Designing a nanobody against a Methylobacterium DUF6894 protein

How can a binder cover greasy side chains without stranding the charges and backbone groups beside them, which must give up water as the surfaces meet? That is the problem posed by this site on a DUF6894 domain-containing protein from Methylobacterium, where a strand runs near a helix and polar loops.

The target: MPRYYFDIDRGYSLIDNSGMVLHDGKHAHHEALQRAAEFACDANNLRSPGAIVVTVRDGPQSILLTVRLVCVVEGQDLPLGASAP

The starting nanobody: QVQLVESGGGLVQPGGSLRLSCAASGFTSSLKQMAWFRQAPGKEREGVSWLYLKYGLTTYVDSVKDRFTISRHNANNTVYLQMNMLKPEDTAIYYCAAARSGDPSPRPEKYPYWGQGTQVTVSS

Structure prediction before any mutation:
């Protein structure tokens, strides 16, 4: 079974050098969604500009997929640093 | 309450290696990260390496990248800093820090828990 690595970026980078053995890319996709959701549960991760980005690697320089979770806050007199869709 | 105790410091020649340990005890289940900071004489305390505990994710400052490795013992809350290819510029008191936030930060004020430090001296 292949080993997949889950790097996380949200204005800072957290690098996965250990990885996780999973059955296939479908399982890696599910794991990436779960980790993005877990980071989103911390409100500090939602207040920064930008997105929570989980990059799935199946090799040192081989990106299988990327999950981008974006929080957009809209309202009166809010900072305009965040991009609206 | 969380208590952190560092060990493993010492005197080493340039090019040498040391392994620092930080043992965490007390109410450690709420910790999301542990980190190493260092402070050279007359300088501000600076971040070195960070470990997000749940998934073992790491980040490093550029000056120690590929020379230092942060890791965790599988069975307990002991974090290590393996320091290789040591340089005189690495001479400092090394501190273990911890936080309930997962965000790695170079800012010491973001870390509520600190050890007392261990001296690393790299002779020129």
């Amino acid at each position: 079974m292949p080993r997949y690595y889950f790097d996380i970026d949200r204005g800072y980078s957290l690098i996965d050098n250990s990885g996780m053995v999973l059955h296939d890319g479908k399982h890696a996709h599910h794991e990436a969604l779960q980790r993005a959701a877990e980071f989103a549960c911390d409100a500090n991760n939602l207040r920064s500009p930008g997105a929570i980005v989980v990059t799935v690697r199946d090799g040192p320089q081989s990106i299988l997929l990327t999950v981008r979770l974006v929080c957009v806050v809209e309202g009166q007199d809010l900072p305009l640093g965040a991009s609206a869709p | 309450q969380v208590q952190l105790v560092e060990s493993g410091g010492g005197l080493v020649q340039p090019g040498g290696s040391l392994r620092l340990s930080c043992a965490a005890s007390g109410f450690t289940s709420s910790l999301k990260q542990m980190a190493w900071f260092r402070q050279a004489p007359g300088k501000e305390r600076e971040g070195v390496s960070w470990l997000y505990l749940k998934y073992g994710l790491t980040t490093y400052v550029d000056s120690v990248k590929d020379r230092f490795t942060i890791s965790r013992h599988n069975a307990n809350n002991t974090v290590y800093l393996q320091m290789n290819m040591l340089k005189p510029e690495d001479t400092a008191i090394y501190y273990c820090a911890a936080a309930r936030s997962g965000d790695p930060s170079p800012r010491p004020e973001k870390y509520p828990y600190w050890g007392q430090g261990t001296q690393v001296t790299v002779s020129s």

Residues are numbered sequentially along each chain, not by an antibody scheme. Every structure and binding change here is computed rather than measured.

At the outset, the binder's CDR2 loop lies along the target's strand at Ser13 to Asp16 and reaches helical Arg35, Glu38 and Phe39. CDR3 meets target Arg10, Tyr12 and Leu14. Each variant builds on the best design so far.

Would you call S101A a gain or a loss for binding? Neither; the prediction is a wash. Ser101, in CDR3, only grazes target Asn44, and alanine finds no lasting partner, so the hydroxyl seems to contribute little here. Serine stays.

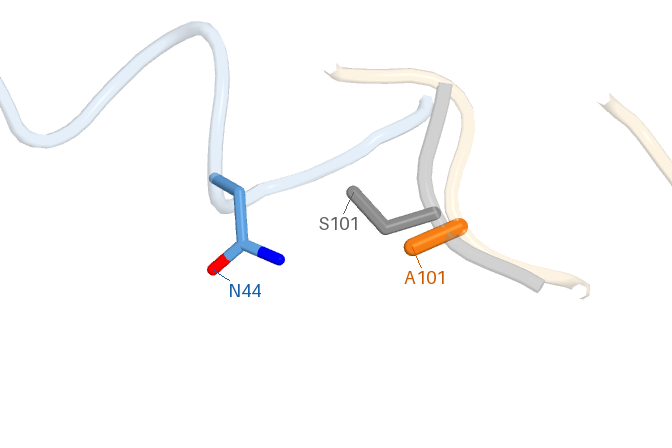
S101A near target Asn44, with the old side chain gray, the new one orange and target residues blue. Throughout, dashed lines are the polar contacts of just the one model drawn; only those that persist from model to model count as bonds in the text.

Does D103L improve or worsen binding? It looks neutral in the model. CDR3's Asp103 forms a salt bridge with target Arg10, whereas leucine rests against that arginine. Nonpolar contact may roughly replace the charge pair. Aspartate stays.

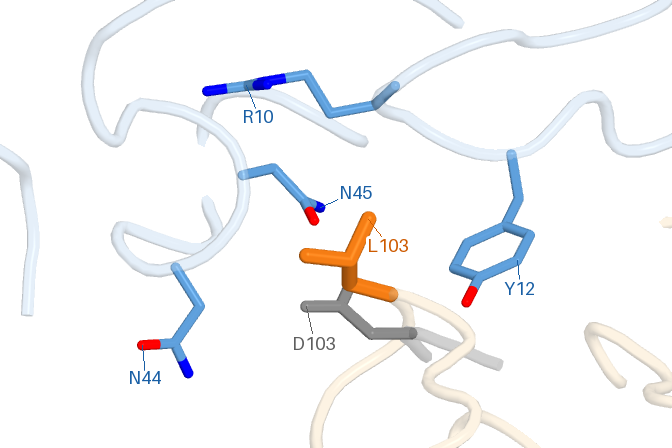
D103L with target Arg10, Tyr12, Asn44 and Asn45.

What does G102F do to affinity? It lowers it, by prediction. Gly102 in CDR3 hardly reaches target Asp42, while phenylalanine presses against Phe39, Asp42 and Asn45. Covering polar groups with a ring that cannot satisfy them may cost more than the added contact earns.

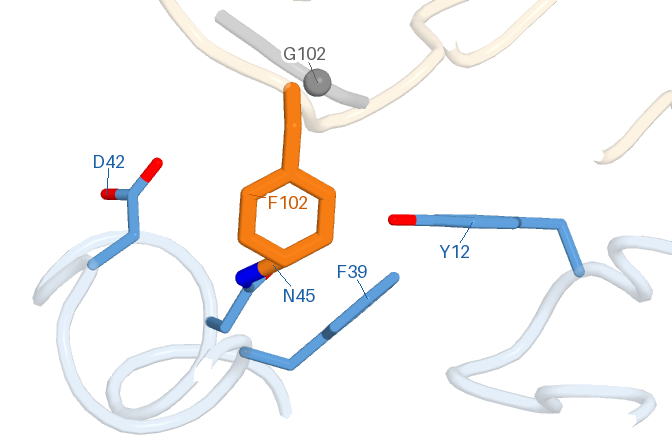
G102F with target Tyr12, Phe39, Asp42 and Asn45.

Is L57A an upgrade or a downgrade? A large predicted downgrade. Leu57, in CDR2, nestles against target Ile8, Leu14, Ile15 and Asp16. With alanine, the model cannot place the binder reliably, which suggests that a methyl group is too small to anchor this largely hydrophobic patch.

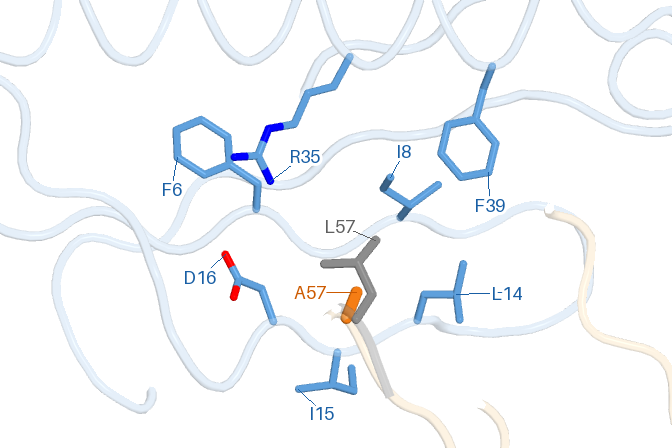
L57A with target Ile8, Leu14, Ile15 and Asp16.

Is L57T/T59V an improvement or a regression? A severe computed regression, with no dependable binding arrangement. Threonine is shorter and more polar than Leu57. Nearby, binder Thr59 touches target Leu14 and hydrogen-bonds to the backbone of Ser13, a bond valine's side chain cannot make. Either change could be responsible.

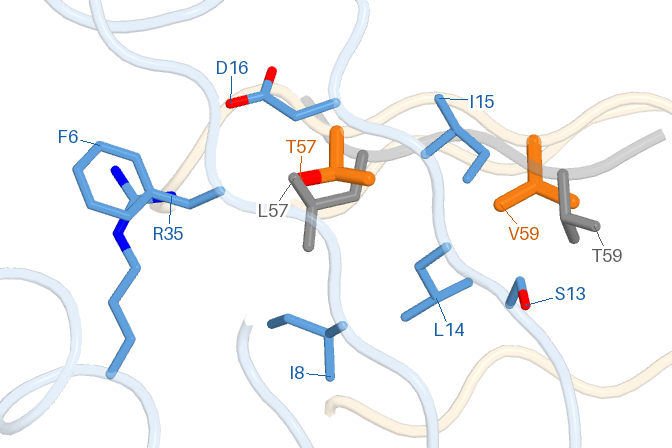
L57T/T59V with target Ile8, Ser13, Leu14 and Ile15.

How does Y55K/G56M affect binding strength? Predicted strength falls sharply, and the binder's position becomes uncertain. CDR2's Tyr55 lies against target Arg35 and Glu38 and hydrogen-bonds to the latter, while Gly56 just brushes Ile15. Lysine might suit Glu38 but could repel Arg35, and methionine may crowd the loop. We cannot separate the two.

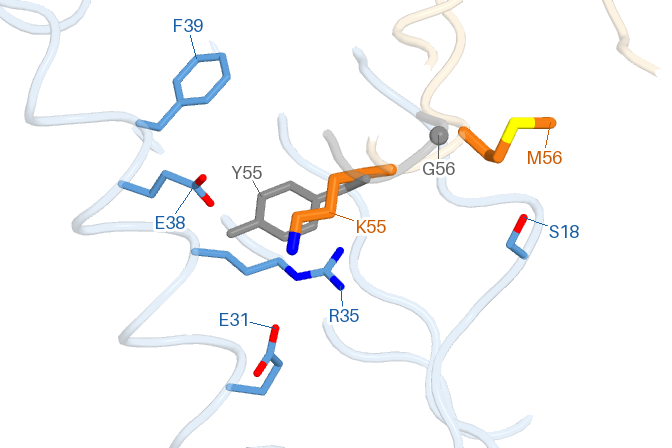
Y55K/G56M with target Ser18, Arg35, Glu38 and Phe39.

Would you expect a gain or a loss from Y52S/T59Y? A heavy loss is predicted. CDR2's Tyr52 rests on target Phe39, whereas serine holds nothing steadily. The binder docks differently, with Tyr59 against target Ile8, Leu14 and Asp16 and hydrogen-bonded to Arg35. These new contacts apparently fail to replace the original fit.

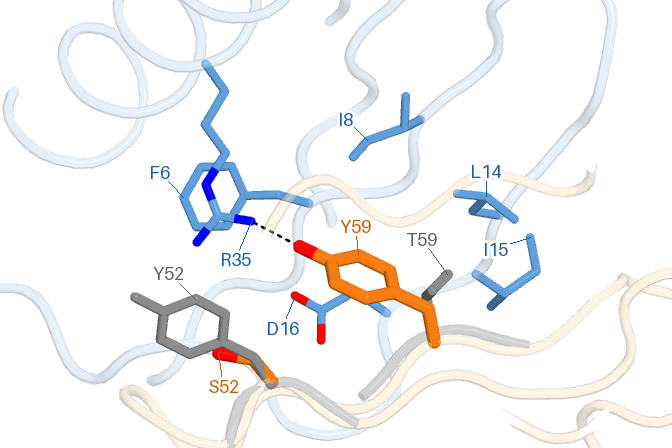
Y52S/T59Y, with the old binder laid onto the new pose, beside target Ile8, Leu14, Asp16 and Arg35.

Can you tell whether Y52F/L57F improves or worsens binding? It worsens it greatly in the model, which finds no convincing placement. Position 52 keeps its ring but loses its hydroxyl, and position 57 gains a rigid ring where leucine fitted the target's strand. Shape may matter as much as greasiness, though neither mutation is tested alone.

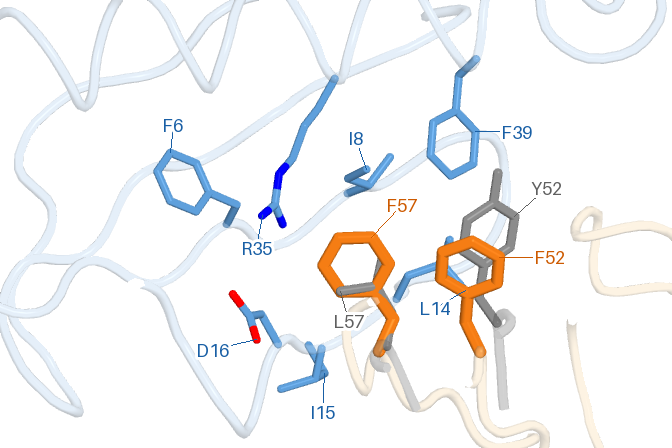
Y52F/L57F with target Ile8, Leu14, Ile15 and Phe39.

What happens to affinity with G102N? Predicted affinity rises. Where glycine only skimmed target Asp42, asparagine settles against Phe39, and binder Tyr52 gains a hydrogen bond to target Glu38. Compared with phenylalanine, a smaller, polar amide probably suits this border between aromatic and polar surface. This becomes the best design so far.

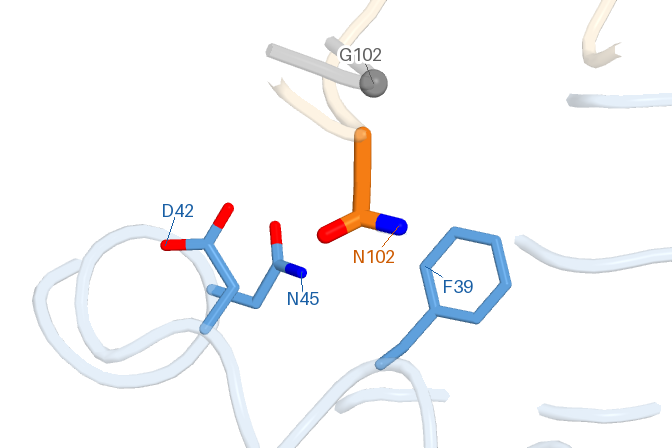
G102N with target Phe39, Asp42 and Asn45.

For binding, is D103I/K110E an upgrade or a downgrade? A computed downgrade. Asp103 now only brushes target Asn45, while isoleucine lies against Tyr12, Asn44 and Asn45. CDR3 position 110 has no stable contact with either charge. Isoleucine may sit poorly among those amides, but the contacts do not settle the cause.

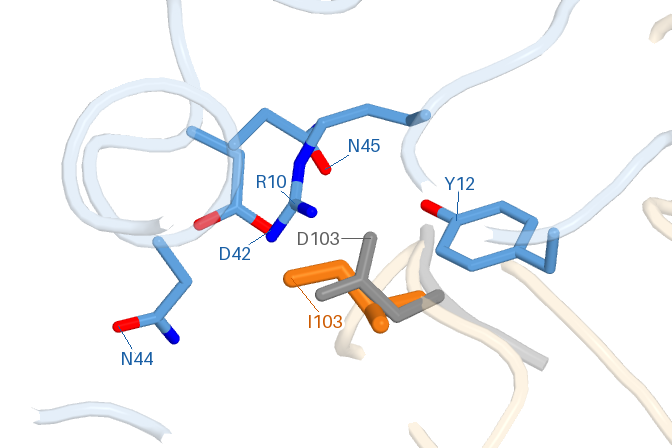
D103I with target Tyr12, Asn44 and Asn45.

Is G56N/P104V an improvement or a regression? A predicted improvement. Unlike glycine, Asn56 hydrogen-bonds to target Ser18 and uses its backbone to bond with Asn17. In CDR3, Pro104 lay against target Tyr12 and Leu14; valine retains Leu14 and adds a backbone hydrogen bond to Arg10. Further hydrogen bonds join binder Thr58 to target Asn17, binder Ser101 to target Asp42, and binder Asn102 to the backbone of target Glu38. Either mutation could contribute, and both are carried forward.

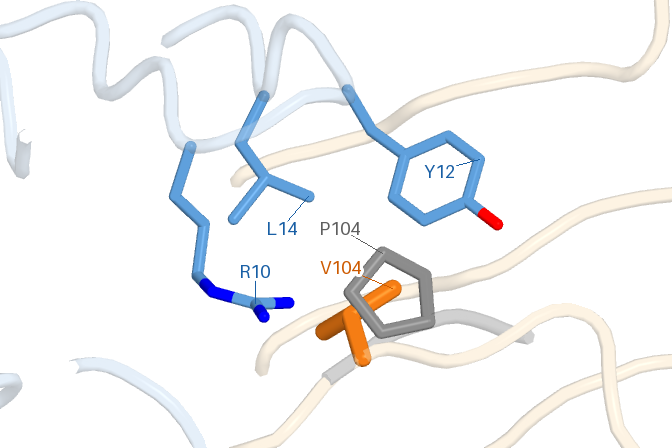
P104V with target Arg10, Tyr12 and Leu14.

What is the impact of D103I/S105R on binding strength? A steep predicted decrease. In the best design so far, Asp103 pairs with target Arg10 and touches Asn44; isoleucine keeps neither contact. Arg105 reaches target Tyr12, where serine had no partner. Some packing is gained elsewhere, but binder Tyr52 and Ser101 lose their hydrogen bonds and Thr59 leaves target Leu14, suggesting a wider disturbance.

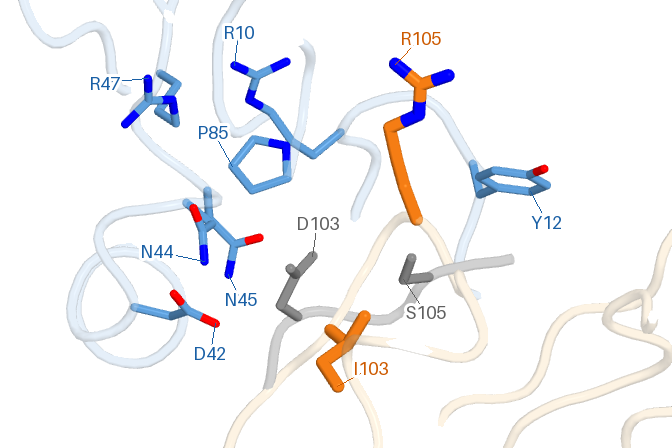
D103I/S105R with target Arg10, Tyr12, Asp42 and Asn44.

Is Y55L, in your view, a gain or a loss? A large loss in the model, with no trustworthy docking. Leucine has neither the flat ring that lay against target Arg35 and Glu38 nor the hydroxyl that bonded to Glu38. This single mutation suggests that hydrophobic bulk is not enough on the charged helix.

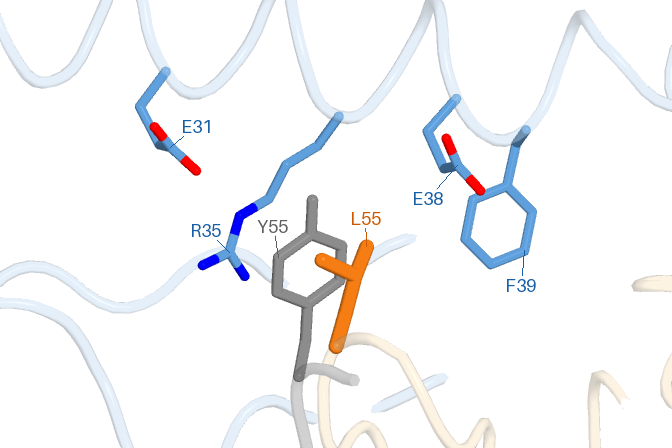
Y55L with target Glu31, Arg35, Glu38 and Phe39.

Does D103I/E109G improve or worsen binding? It worsens predicted binding badly. Isoleucine again gives up target Arg10 and Asn44, and binder Asn102 loses a hydrogen bond to target Asn45. Position 109 makes no lasting contact either way, though glycine could loosen CDR3. Since leucine was tolerated at 103 earlier, isoleucine's branching near the backbone may matter, but it is never tested alone.

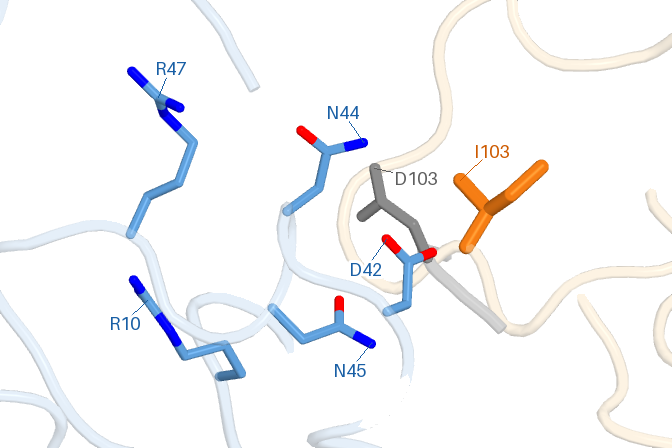
D103I with target Arg10, Asp42, Asn44 and Asn45.

What does N56G/K110E do to affinity? It lowers the computed affinity. Returning to glycine removes the hydrogen bonds to target Asn17 and Ser18, leaving a faint touch on Ile15. Binder position 110 only grazes target Asn44 with either residue, so the lost bonds are the likelier explanation.

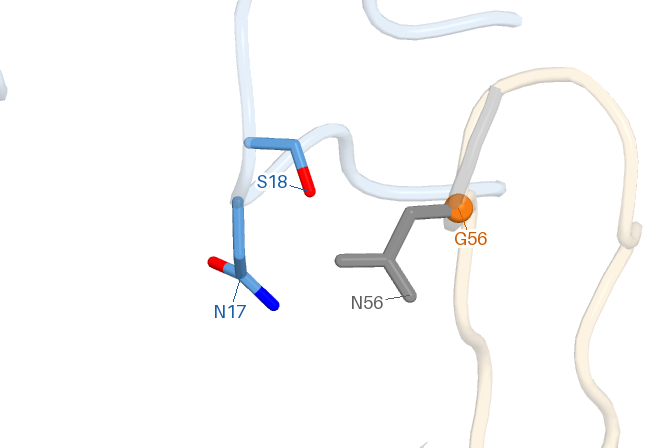
N56G with target Asn17 and Ser18.

Is Y55N/V104N an upgrade or a downgrade? A major predicted downgrade, with the binder's placement unresolved. Asparagine at 55 cannot supply tyrosine's broad face against the target's helix, and at 104 it replaces a hydrophobic partner for target Leu14 with an amide. Given Y55L, losing the tyrosine might be enough.

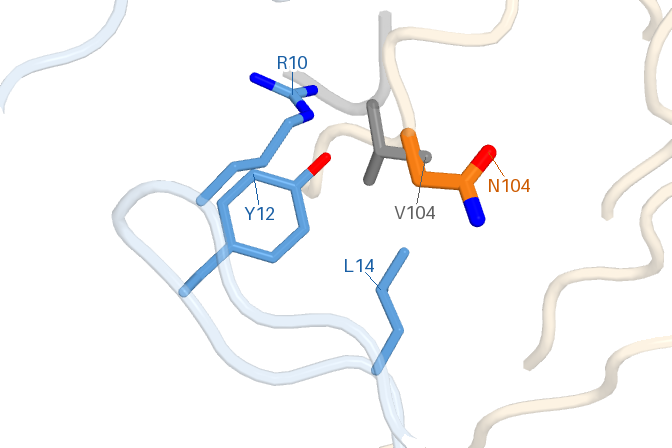
V104N with target Arg10, Tyr12 and Leu14.

Is S105R/K110E an improvement or a regression? An improvement, by the model's estimate, and both mutations are kept. Arg105 lies against target Tyr12, which serine did not reach, while Glu110, like lysine, hardly touches Asn44. Binder Tyr52 gains target Leu14, and binder Asn102 gains a backbone hydrogen bond to target Asp42. Against that, binder Tyr52 and Asn102 lose their bonds to target Glu38, Ser101 loses its bond to Asp42, and Asp103 comes close to that same acid. Arginine against an aromatic ring is a plausible benefit, but both mutations also appeared in losing pairs, so neither earns sole credit.

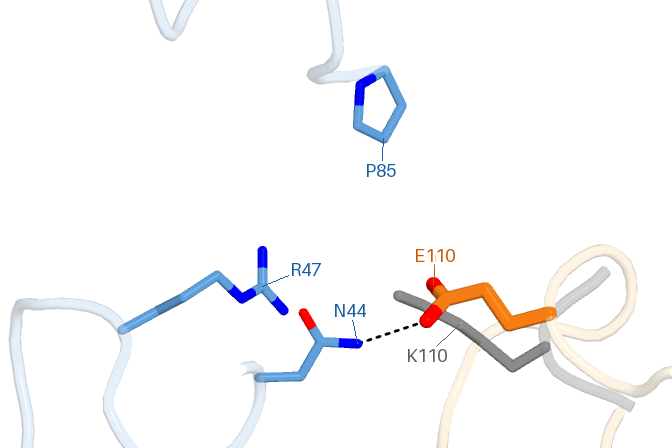
K110E with target Asn44, Arg47 and Pro85.

How does K54R affect binding strength? Predicted strength is about unchanged. At this CDR2 position, lysine and arginine both form a salt bridge with target Glu38, so either positive group seems to serve. Lysine stays.

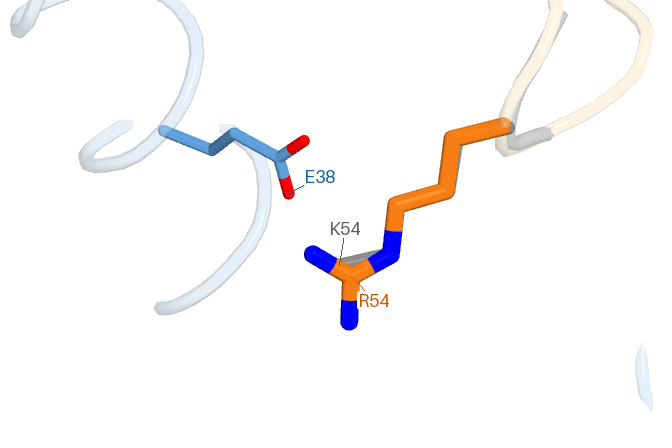
K54R with target Glu38.

Would you call N56H a gain or a loss? Neither; the model suggests a wash. Histidine keeps a backbone hydrogen bond to target Asn17 but lacks asparagine's backbone-to-backbone link there and its bond to Ser18. The full network thus seems dispensable, and the contacts do not explain why histidine does as well. Asparagine stays.

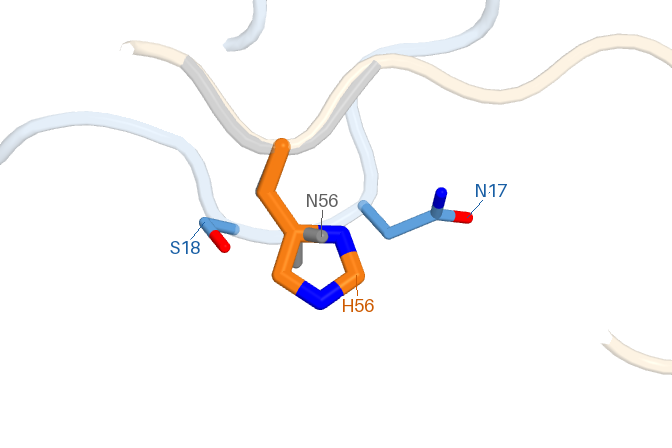
N56H with target Asn17 and Ser18.

The best design overall carries G56N/G102N/P104V/S105R/K110E. It has a confidently modelled interface and is predicted to bind far better than the starting nanobody.

Its sequence: QVQLVESGGGLVQPGGSLRLSCAASGFTSSLKQMAWFRQAPGKEREGVSWLYLKYNLTTYVDSVKDRFTISRHNANNTVYLQMNMLKPEDTAIYYCAAARSNDVRPRPEEYPYWGQGTQVTVSS

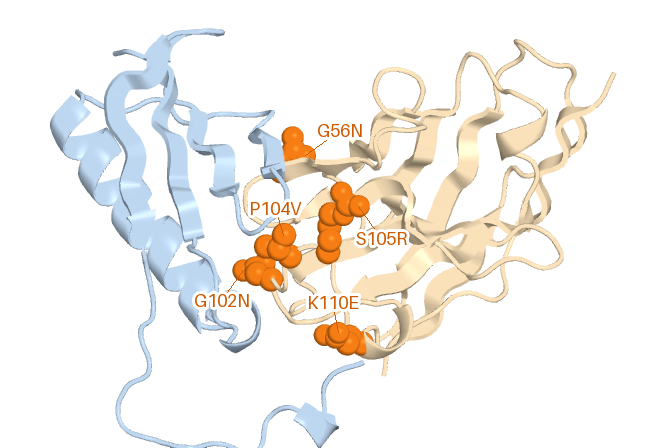
The whole final complex, with the target pale blue, the binder pale orange and side chains that differ from the start as orange spheres.

So what does this target want? The predictions favor a CDR2 built around Leu57 on the hydrophobic strand patch and Tyr55 against target Arg35 and Glu38, with lysine or arginine at 54 to pair with Glu38. They favor keeping binder Tyr52 against target Leu14 and Phe39, the backbone of Thr58 bonded to target Ile15, and Thr59 bonded to target Ser13, although 52 and 59 were changed only in pairs. At 56, asparagine or histidine suits the target's loop at Asn17.

In CDR3, the predictions favor a small amide at 102 beside target Phe39. With less certainty, they favor valine at 104 against target Arg10, Tyr12, Leu14 and Phe39, and arginine at 105 on Tyr12, accompanied by Glu110. Asp103 ends up hydrogen-bonded to target Asn44, without its original salt bridge. The changes to avoid, on these predictions, are shrinking Leu57, replacing Tyr55, putting phenylalanine at 102 and, probably, putting isoleucine at 103.